# How a nanobody reads a basic protein surface: a case study in charge, shape and context

The target is the Lj965 prophage protein from Methanosarcinaceae, and the chain used here may be one domain of it. The binder is a nanobody, a single antibody domain that makes contact through three loops (CDR1, CDR2 and CDR3) and, in this case, through part of its framework.

The covered surface is made of neighbouring strands and loops, and it is strongly basic. Target residues R49, R63 and R72 lie on strands, while R52, R65, K66, R78 and R103 lie on loops. Target E30 is an acidic exception. Target V69, H94 and A102 offer a less charged patch among the arginines.

The starting binder meets this surface with acids and aromatics. Its D32 and E33 (CDR1) pair with target arginines, D46 (framework) pairs with target K66, and T50 and Y57 (CDR2) lie against target E30. F98 and F100 (CDR3) cover target R78 and the patch around V69.

All structures and outcomes here are computed, not measured: they are what a structure prediction model expects, and real binding may differ. Residues are numbered sequentially along each chain. Each mutant is made from the running best and compared with it.

Target sequence: MSTLTNEEAKNYCRMEKKYLGNNMFYMPGEVHIPLHSVDRECEFILTVRINRVELTKASFQNRVRKSVVLLRIDLGGRMHRNPNHEDVPCPHIHIYKDGYDARWAYPLPSEFSDPSDAFKTLQEFMDYCNITLKPPIQKGLELY

Starting binder sequence: EVQLVESGGGLVQAGGSLRLSCVASGIDISSDEMAWYRQPPGNERDWVATIYGGRAYYADSVKGRFTVSRDNAKNTLYLQMNSLEPEDTATYYCWDAFEFIWGQGTLVTVSS

## 1. E to D at position 33

This swap in CDR1 is predicted to diminish binding severely, so the starting design remains the running best. Binder E33 forms salt bridges with target R49 and R72, although it also sits near the like-charged E30. Aspartate keeps the negative charge on a shorter side chain, yet the model finds no dependable placement for the mutant. The lost reach probably matters, since charge alone is preserved.

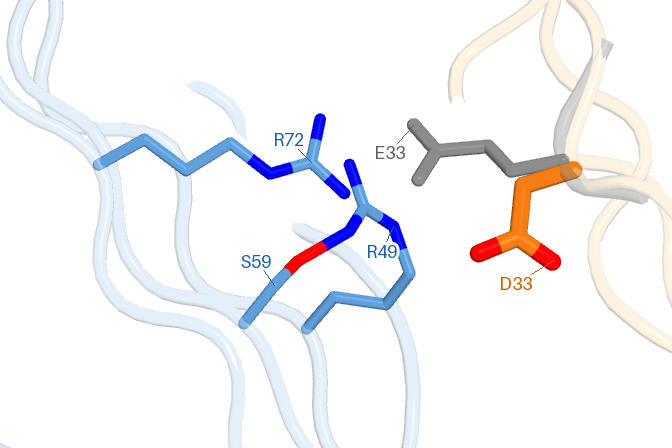
Binder E33D, with the old side chain in gray, the new one in orange and target residues R49, S59 and R72 in blue. In every panel, a dashed line is a polar contact in that particular model; some don't hold up in repeat predictions, and the text doesn't count them.

## 2. F to I at position 100

Computed binding goes down with this CDR3 swap, and the running best is unchanged. Binder F100 lies against target V69, R72, H94, A102 and R103, a mixed patch of aliphatic, aromatic and basic side chains. Isoleucine is also hydrophobic, but it has no aromatic ring, and the mutant's placement becomes uncertain. A likely reason is that a flat ring covers this patch better than a branched aliphatic chain.

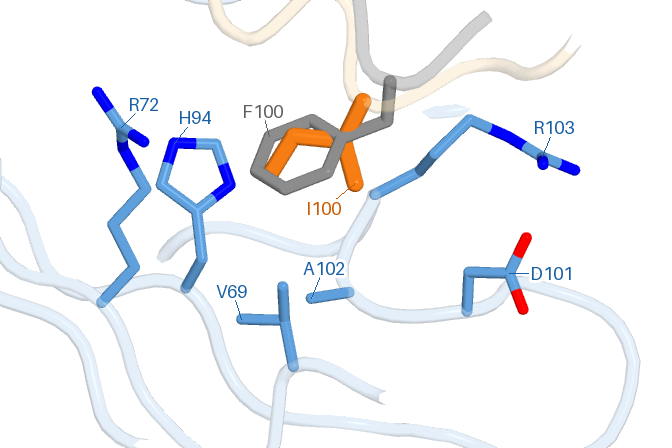
Binder F100I beside target V69, R72, H94, D101, A102 and R103.

## 3. E to V at position 33

Valine at this CDR1 position brings a large predicted loss, and the running best stays in place. In the running best, E33 still bridges target R49 and R72. Valine cannot form a salt bridge, and the model gives no reliable arrangement for the mutant. The plainest inference is that two arginines lose their acidic partner while nothing else in the binder replaces it.

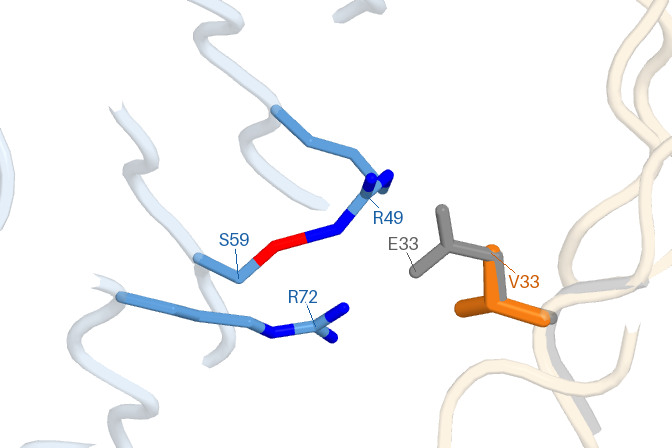
Binder E33V laid onto the earlier design's position, near target R49, S59 and R72.

## 4. E to V at position 99

Computed binding falls far below the running best, which is kept. This is a striking result for a CDR3 residue that makes only marginal contact with target R103. No trustworthy placement emerges for the V99 mutant, so direct contacts explain little. One possible reason is the loss of a negative charge facing a basic surface, where attraction can act without close touch.

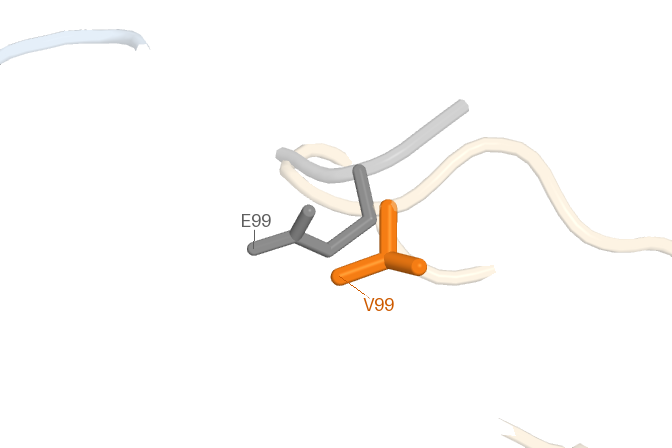
Binder E99V laid onto the earlier design's position, with no target residue close enough to be drawn.

## 5. F to E at position 98

This CDR3 swap is predicted to boost binding, and the mutant becomes the running best. The old F98 lies against target R78. The new E98 has only light contact with target R72, R78 and H80, so the gain does not come from a larger contact area. Glutamate does bring a negative charge close to two arginines, which probably suits this spot better than a neutral ring.

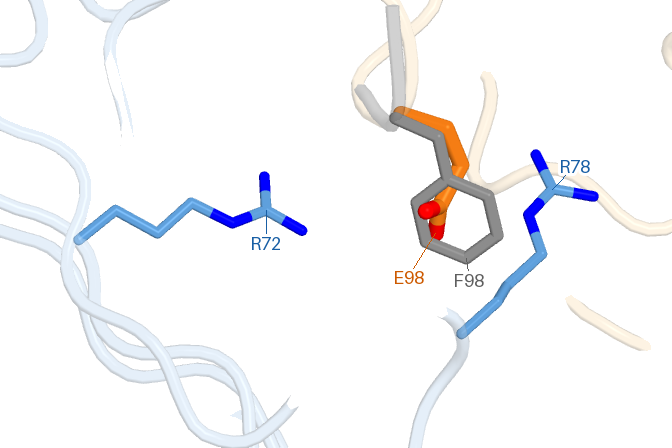
Binder F98E near target R72 and R78.

## 6. S to G at position 31, Y to F at position 57, F to Y at position 100

Together these three swaps send computed binding far down, and the running best, with E98, is retained. Position 31 (CDR1) has no lasting target contact before or after. At position 57 (CDR2), phenylalanine still touches target E30 but no longer G29. At position 100 (CDR3), tyrosine keeps target H94, A102 and R103 but loses V69. The added hydroxyl may fit poorly beside the hydrophobic V69, though the trial cannot separate the three effects.

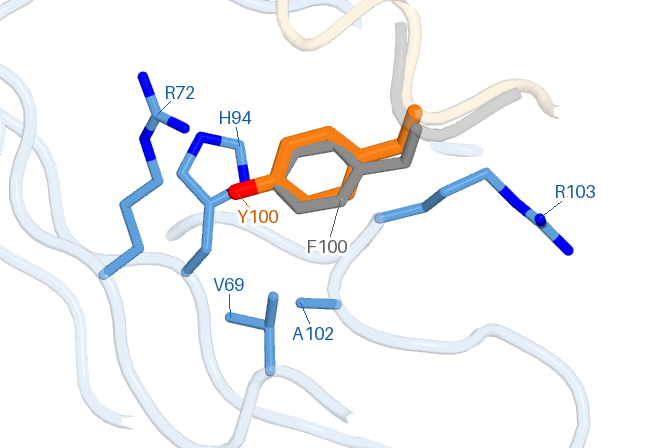
Binder F100Y beside target V69, R72, H94, A102 and R103.

## 7. Y to N at position 57

Computed binding goes up with this single CDR2 swap, and N57 joins E98 in the running best. Tyrosine at position 57 rests against target G29 and E30. Asparagine is smaller, gives up G29, and gains a hydrogen bond to E30 while still touching it. A compact polar side chain seems to suit this lone acid better than a bulky ring. Elsewhere, binder E33 loses some of its packing against target R49, which evidently does not cancel the predicted gain.

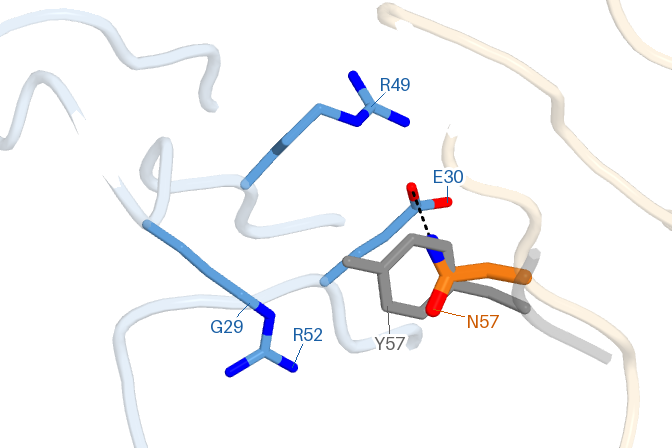
Binder Y57N near target G29, E30, R49 and R52.

## 8. E to D at position 33, N to Q at position 57, E to Y at position 98

The combination is predicted to be far weaker than the running best, which carries on unchanged. Before the swaps, E33 bridges target R49, N57 hydrogen-bonds to target E30, and E98 lies against target R78. None of these contacts can be assigned with confidence in the mutant. Replacing E98 with tyrosine removes a charge facing R78, a plausible contributor, but the trial does not show which swap does the damage.

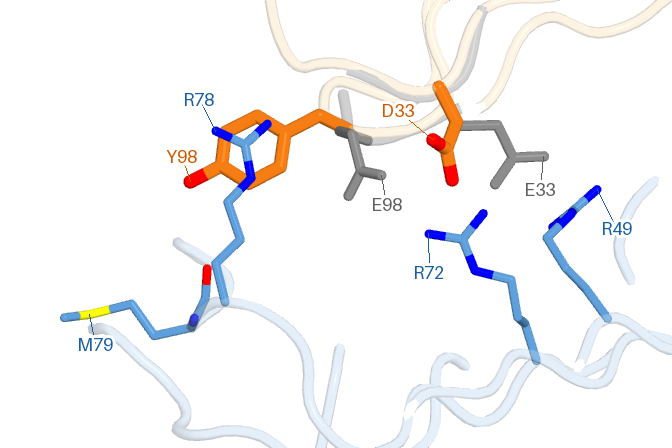
Binder E98Y and E33D laid onto the earlier design's position, near target R49, R72, R78 and M79.

## 9. N to G at position 57

Removing this CDR2 side chain costs a great deal of predicted binding, and N57 stays in the running best. Asparagine both touches target E30 and hydrogen-bonds to it, whereas glycine makes no lasting contact there. The neighbouring binder residue T50 also loses its hydrogen bond and packing to E30. Because this is a single swap, the loss belongs to position 57, probably because glycine has no side chain with which to engage the acid.

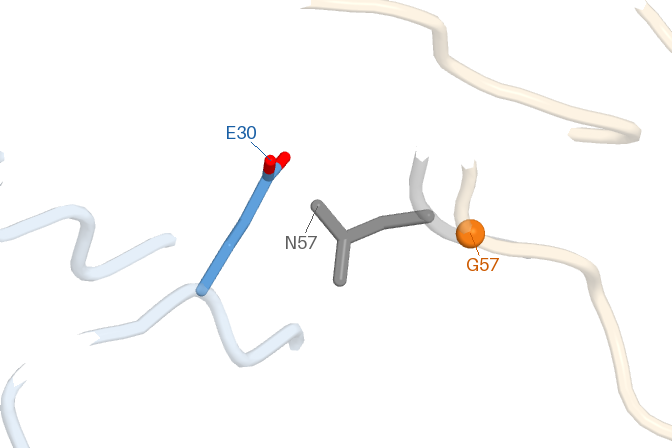
Binder N57G near target E30.

## 10. F to W at position 100

Tryptophan in CDR3 is predicted to improve binding, and W100 enters the running best alongside E98 and N57. It covers the same target residues as phenylalanine did: V69, R72, H94, A102 and R103. The backbone hydrogen bond from position 100 to R103 disappears, as does the one from binder A97 to R72. Binder W95 and W102 also lose contacts, while E33 regains packing on R49. On balance the contacts do not explain the gain; the wider aromatic surface is only a possible reason.

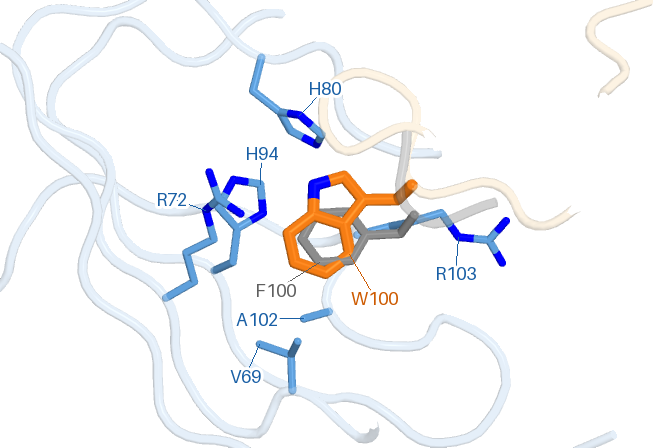
Binder F100W beside target V69, R72, H80, H94, A102 and R103.

## 11. E to L at position 33, Y to E at position 52, E to H at position 98

This triple mutant falls far behind the running best in computed binding and is not carried forward. The swaps remove the acid that bridges target R49 and R72 from position 33 (CDR1), place a new acid at position 52 (CDR2), and replace the acid that bridges target R78 from position 98 (CDR3). The model offers no dependable interface. Losing the charge at position 98 may hurt, but the three changes remain entangled.

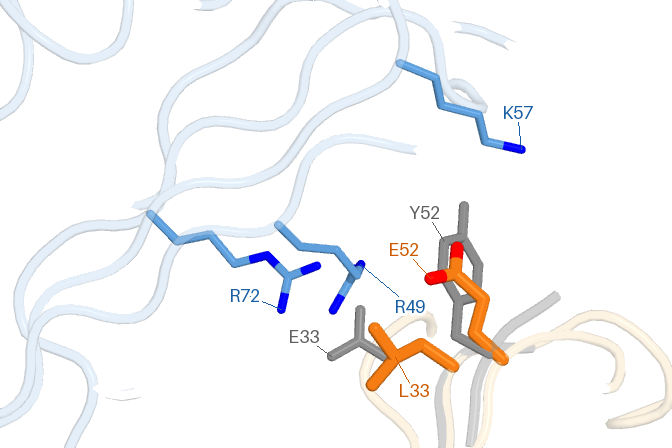
Binder E33L and Y52E laid onto the earlier design's position, near target R49, K57 and R72.

## 12. E to L at position 33, Y to E at position 52, W to F at position 100

Here the three swaps together are predicted to strengthen binding, and all enter the running best, which keeps N57 and E98. L33 now packs on target R49, and E52 forms salt bridges with target R49 and K57. F100 covers the same patch as W100 and restores the backbone hydrogen bond to R103; binder A97 regains its own to R72. The acid at position 52 may compensate for the one lost at position 33. No single swap can claim the gain.

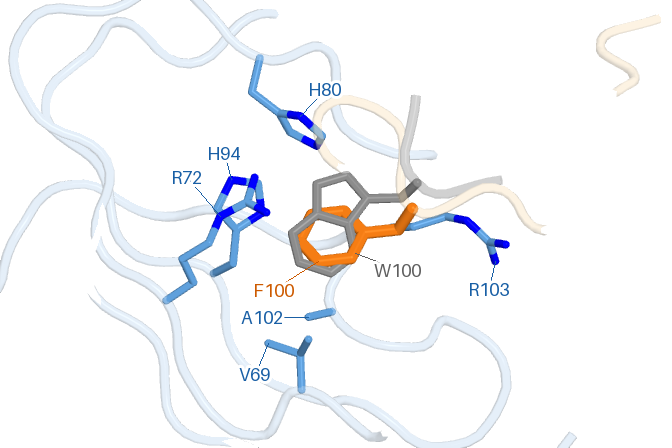
Binder W100F beside target V69, R72, H80, H94, A102 and R103.

## 13. L to R at position 33, N to E at position 57, A to S at position 97

Computed binding drops with this set, and the running best is kept. R33 still packs on target R49, but now as one positive charge against another, a likely source of strain. E57 gains a salt bridge with target R52 but gives up the hydrogen bond to E30. S97 preserves the backbone hydrogen bond to R72, so that contact does not account for the loss. The trial cannot divide the blame.

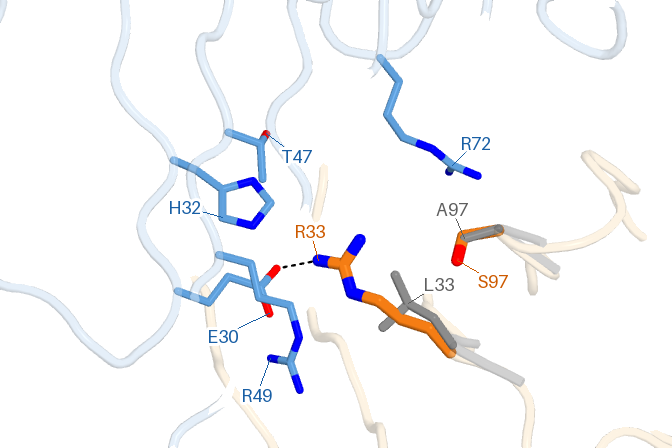
Binder L33R and A97S near target E30, H32, T47, R49 and R72.

## 14. L to K at position 33

Lysine alone at this CDR1 position is predicted to weaken binding sharply, leaving L33 in the running best. The swap does create a salt bridge with target E30. However, it also puts a positive charge near target R49, and binder T50 loses its hydrogen bond to E30. Packing of binder W47 on target H32 disappears too. Repulsion from R49 is a reasonable explanation, and one new salt bridge appears not to repay the losses.

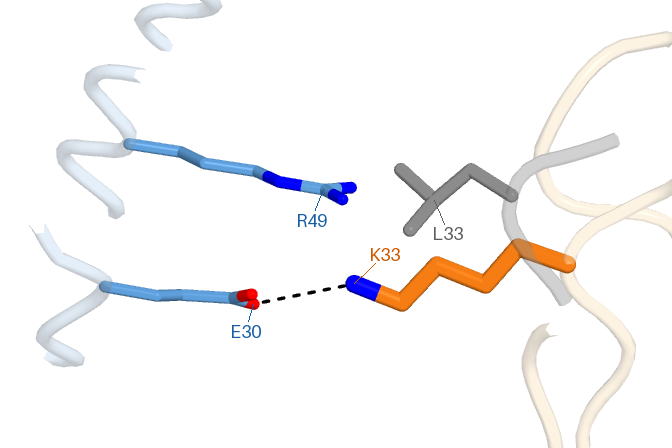
Binder L33K near target E30 and R49.

## 15. E to F at position 52, N to Y at position 57, E to Y at position 98

With these three swaps, predicted binding falls steeply, and the running best is unchanged. E52 had bridged target R49 and K57, N57 had hydrogen-bonded to E30, and E98 had rested against R78. The replacements are all aromatic, and no reliable interface is modelled. Removing two acids from a basic surface is a likely problem, although the separate contributions are unknown.

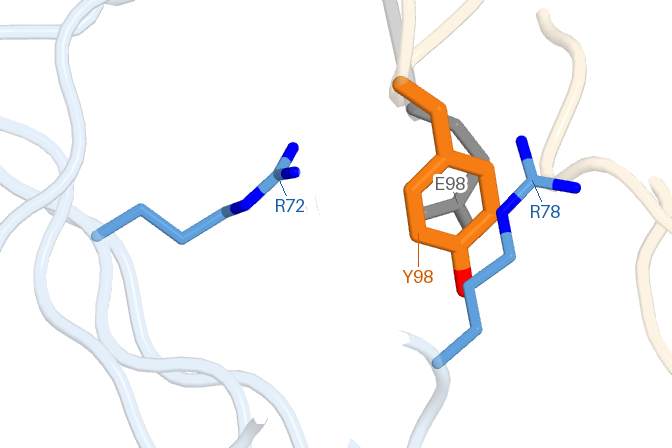
Binder E98Y laid onto the earlier design's position, near target R72 and R78.

## 16. L to K at position 33, T to L at position 50, N to S at position 57

The mutant is expected to bind far less well than the running best, which is retained. Both T50 and N57 hydrogen-bond to target E30 before the swaps. Leucine's side chain cannot do so; serine still could, but it is shorter than asparagine. Lysine returns to position 33, near R49. The model settles on no clear arrangement, and weaker polar contact with E30 is only one candidate cause.

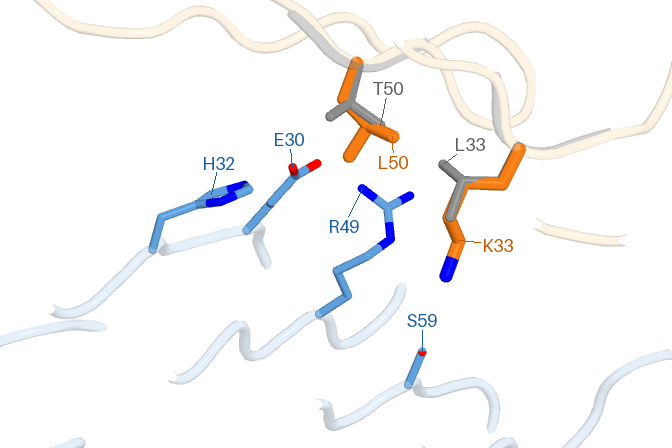
Binder T50L and L33K laid onto the earlier design's position, near target E30, H32, R49 and S59.

## 17. E to D at position 99

Computed binding is essentially unchanged, so the running best keeps E99. The glutamate only grazes target R78 and R103. Aspartate gains a backbone hydrogen bond to R103, while binder E44 loses its hydrogen bond to target S2. Both versions carry a negative charge, which may be why this CDR3 position tolerates the shorter side chain.

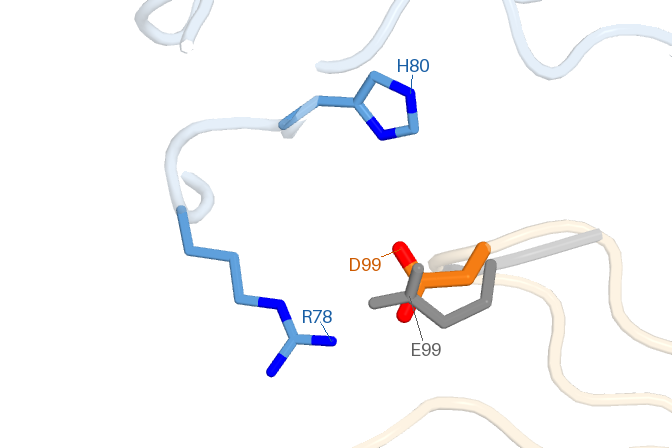
Binder E99D near target R78 and H80.

## 18. T to Y at position 50, E to W at position 99, F to W at position 100

This set is predicted to diminish binding greatly, and the running best stands. Tyrosine replaces the small T50 that meets target E30, tryptophan replaces the acid at position 99, and a second tryptophan replaces F100 on the V69 patch. No convincing interface is predicted. Added bulk may be hard to accommodate, but the trial cannot say at which position.

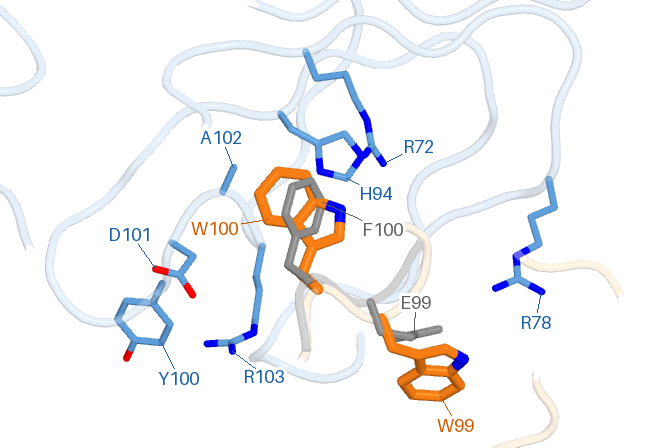
Binder F100W and E99W laid onto the earlier design's position, near target R72, R78, H94, Y100, D101, A102 and R103.

## The final design

The overall best is the mutant from section 12. It differs from the start by E33L, Y52E, Y57N and F98E, with F100 back at its original identity. Its computed binding is far better than the starting design's, and its predicted interface is well defined.

Final binder sequence: EVQLVESGGGLVQAGGSLRLSCVASGIDISSDLMAWYRQPPGNERDWVATIEGGRANYADSVKGRFTVSRDNAKNTLYLQMNSLEPEDTATYYCWDAEEFIWGQGTLVTVSS

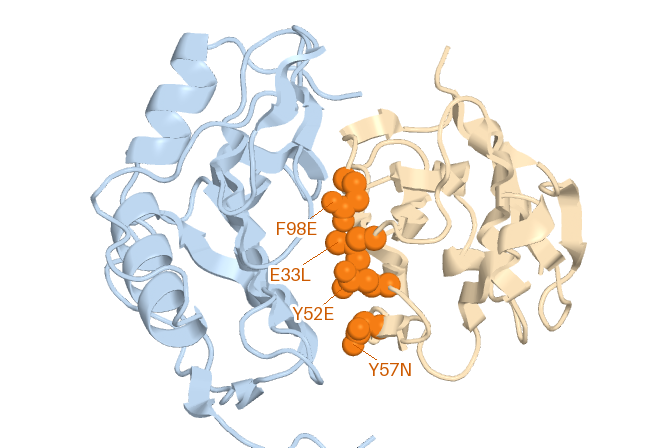
The whole final complex, with the target in pale blue, the binder in pale orange and the side chains that differ from the start as orange spheres.

## What this target wants from a binder

The predictions favor a binder that spreads acids over the basic surface. Position 98 favors glutamate near target R78: replacing phenylalanine with it helps on its own. Sets that replace it with tyrosine or histidine all fail, though other swaps accompany them. Position 99 favors an acid, with aspartate and glutamate about equal and valine much worse.

Positions 33 and 52 are best considered together. With tyrosine at position 52, position 33 needs glutamate; aspartate and valine both fail. With glutamate at position 52, leucine at position 33 is accepted, and lysine near target R49 is strongly disfavored. Leucine's separate value is untested.

Position 57 favors asparagine, small and polar, against target E30. Glycine is clearly worse, while the poor results for glutamine, serine, glutamate and aromatics come from combined swaps. Threonine at position 50 makes a similar contact, and its replacements also fail only in company.

Position 100 wants an aromatic ring over target V69, H94, A102 and R103. Isoleucine is worse, and tyrosine is doubtful. Phenylalanine and tryptophan both appear in successful designs, so the choice seems to depend on the surroundings.

The framework contributes as well: D46 pairs with target K66, and Y37 hydrogen-bonds to target R63. These residues were never varied, so keeping them is a cautious choice, not a tested rule. Above all, the predictions advise against removing an acid without a replacement nearby, or placing a positive charge beside target R49.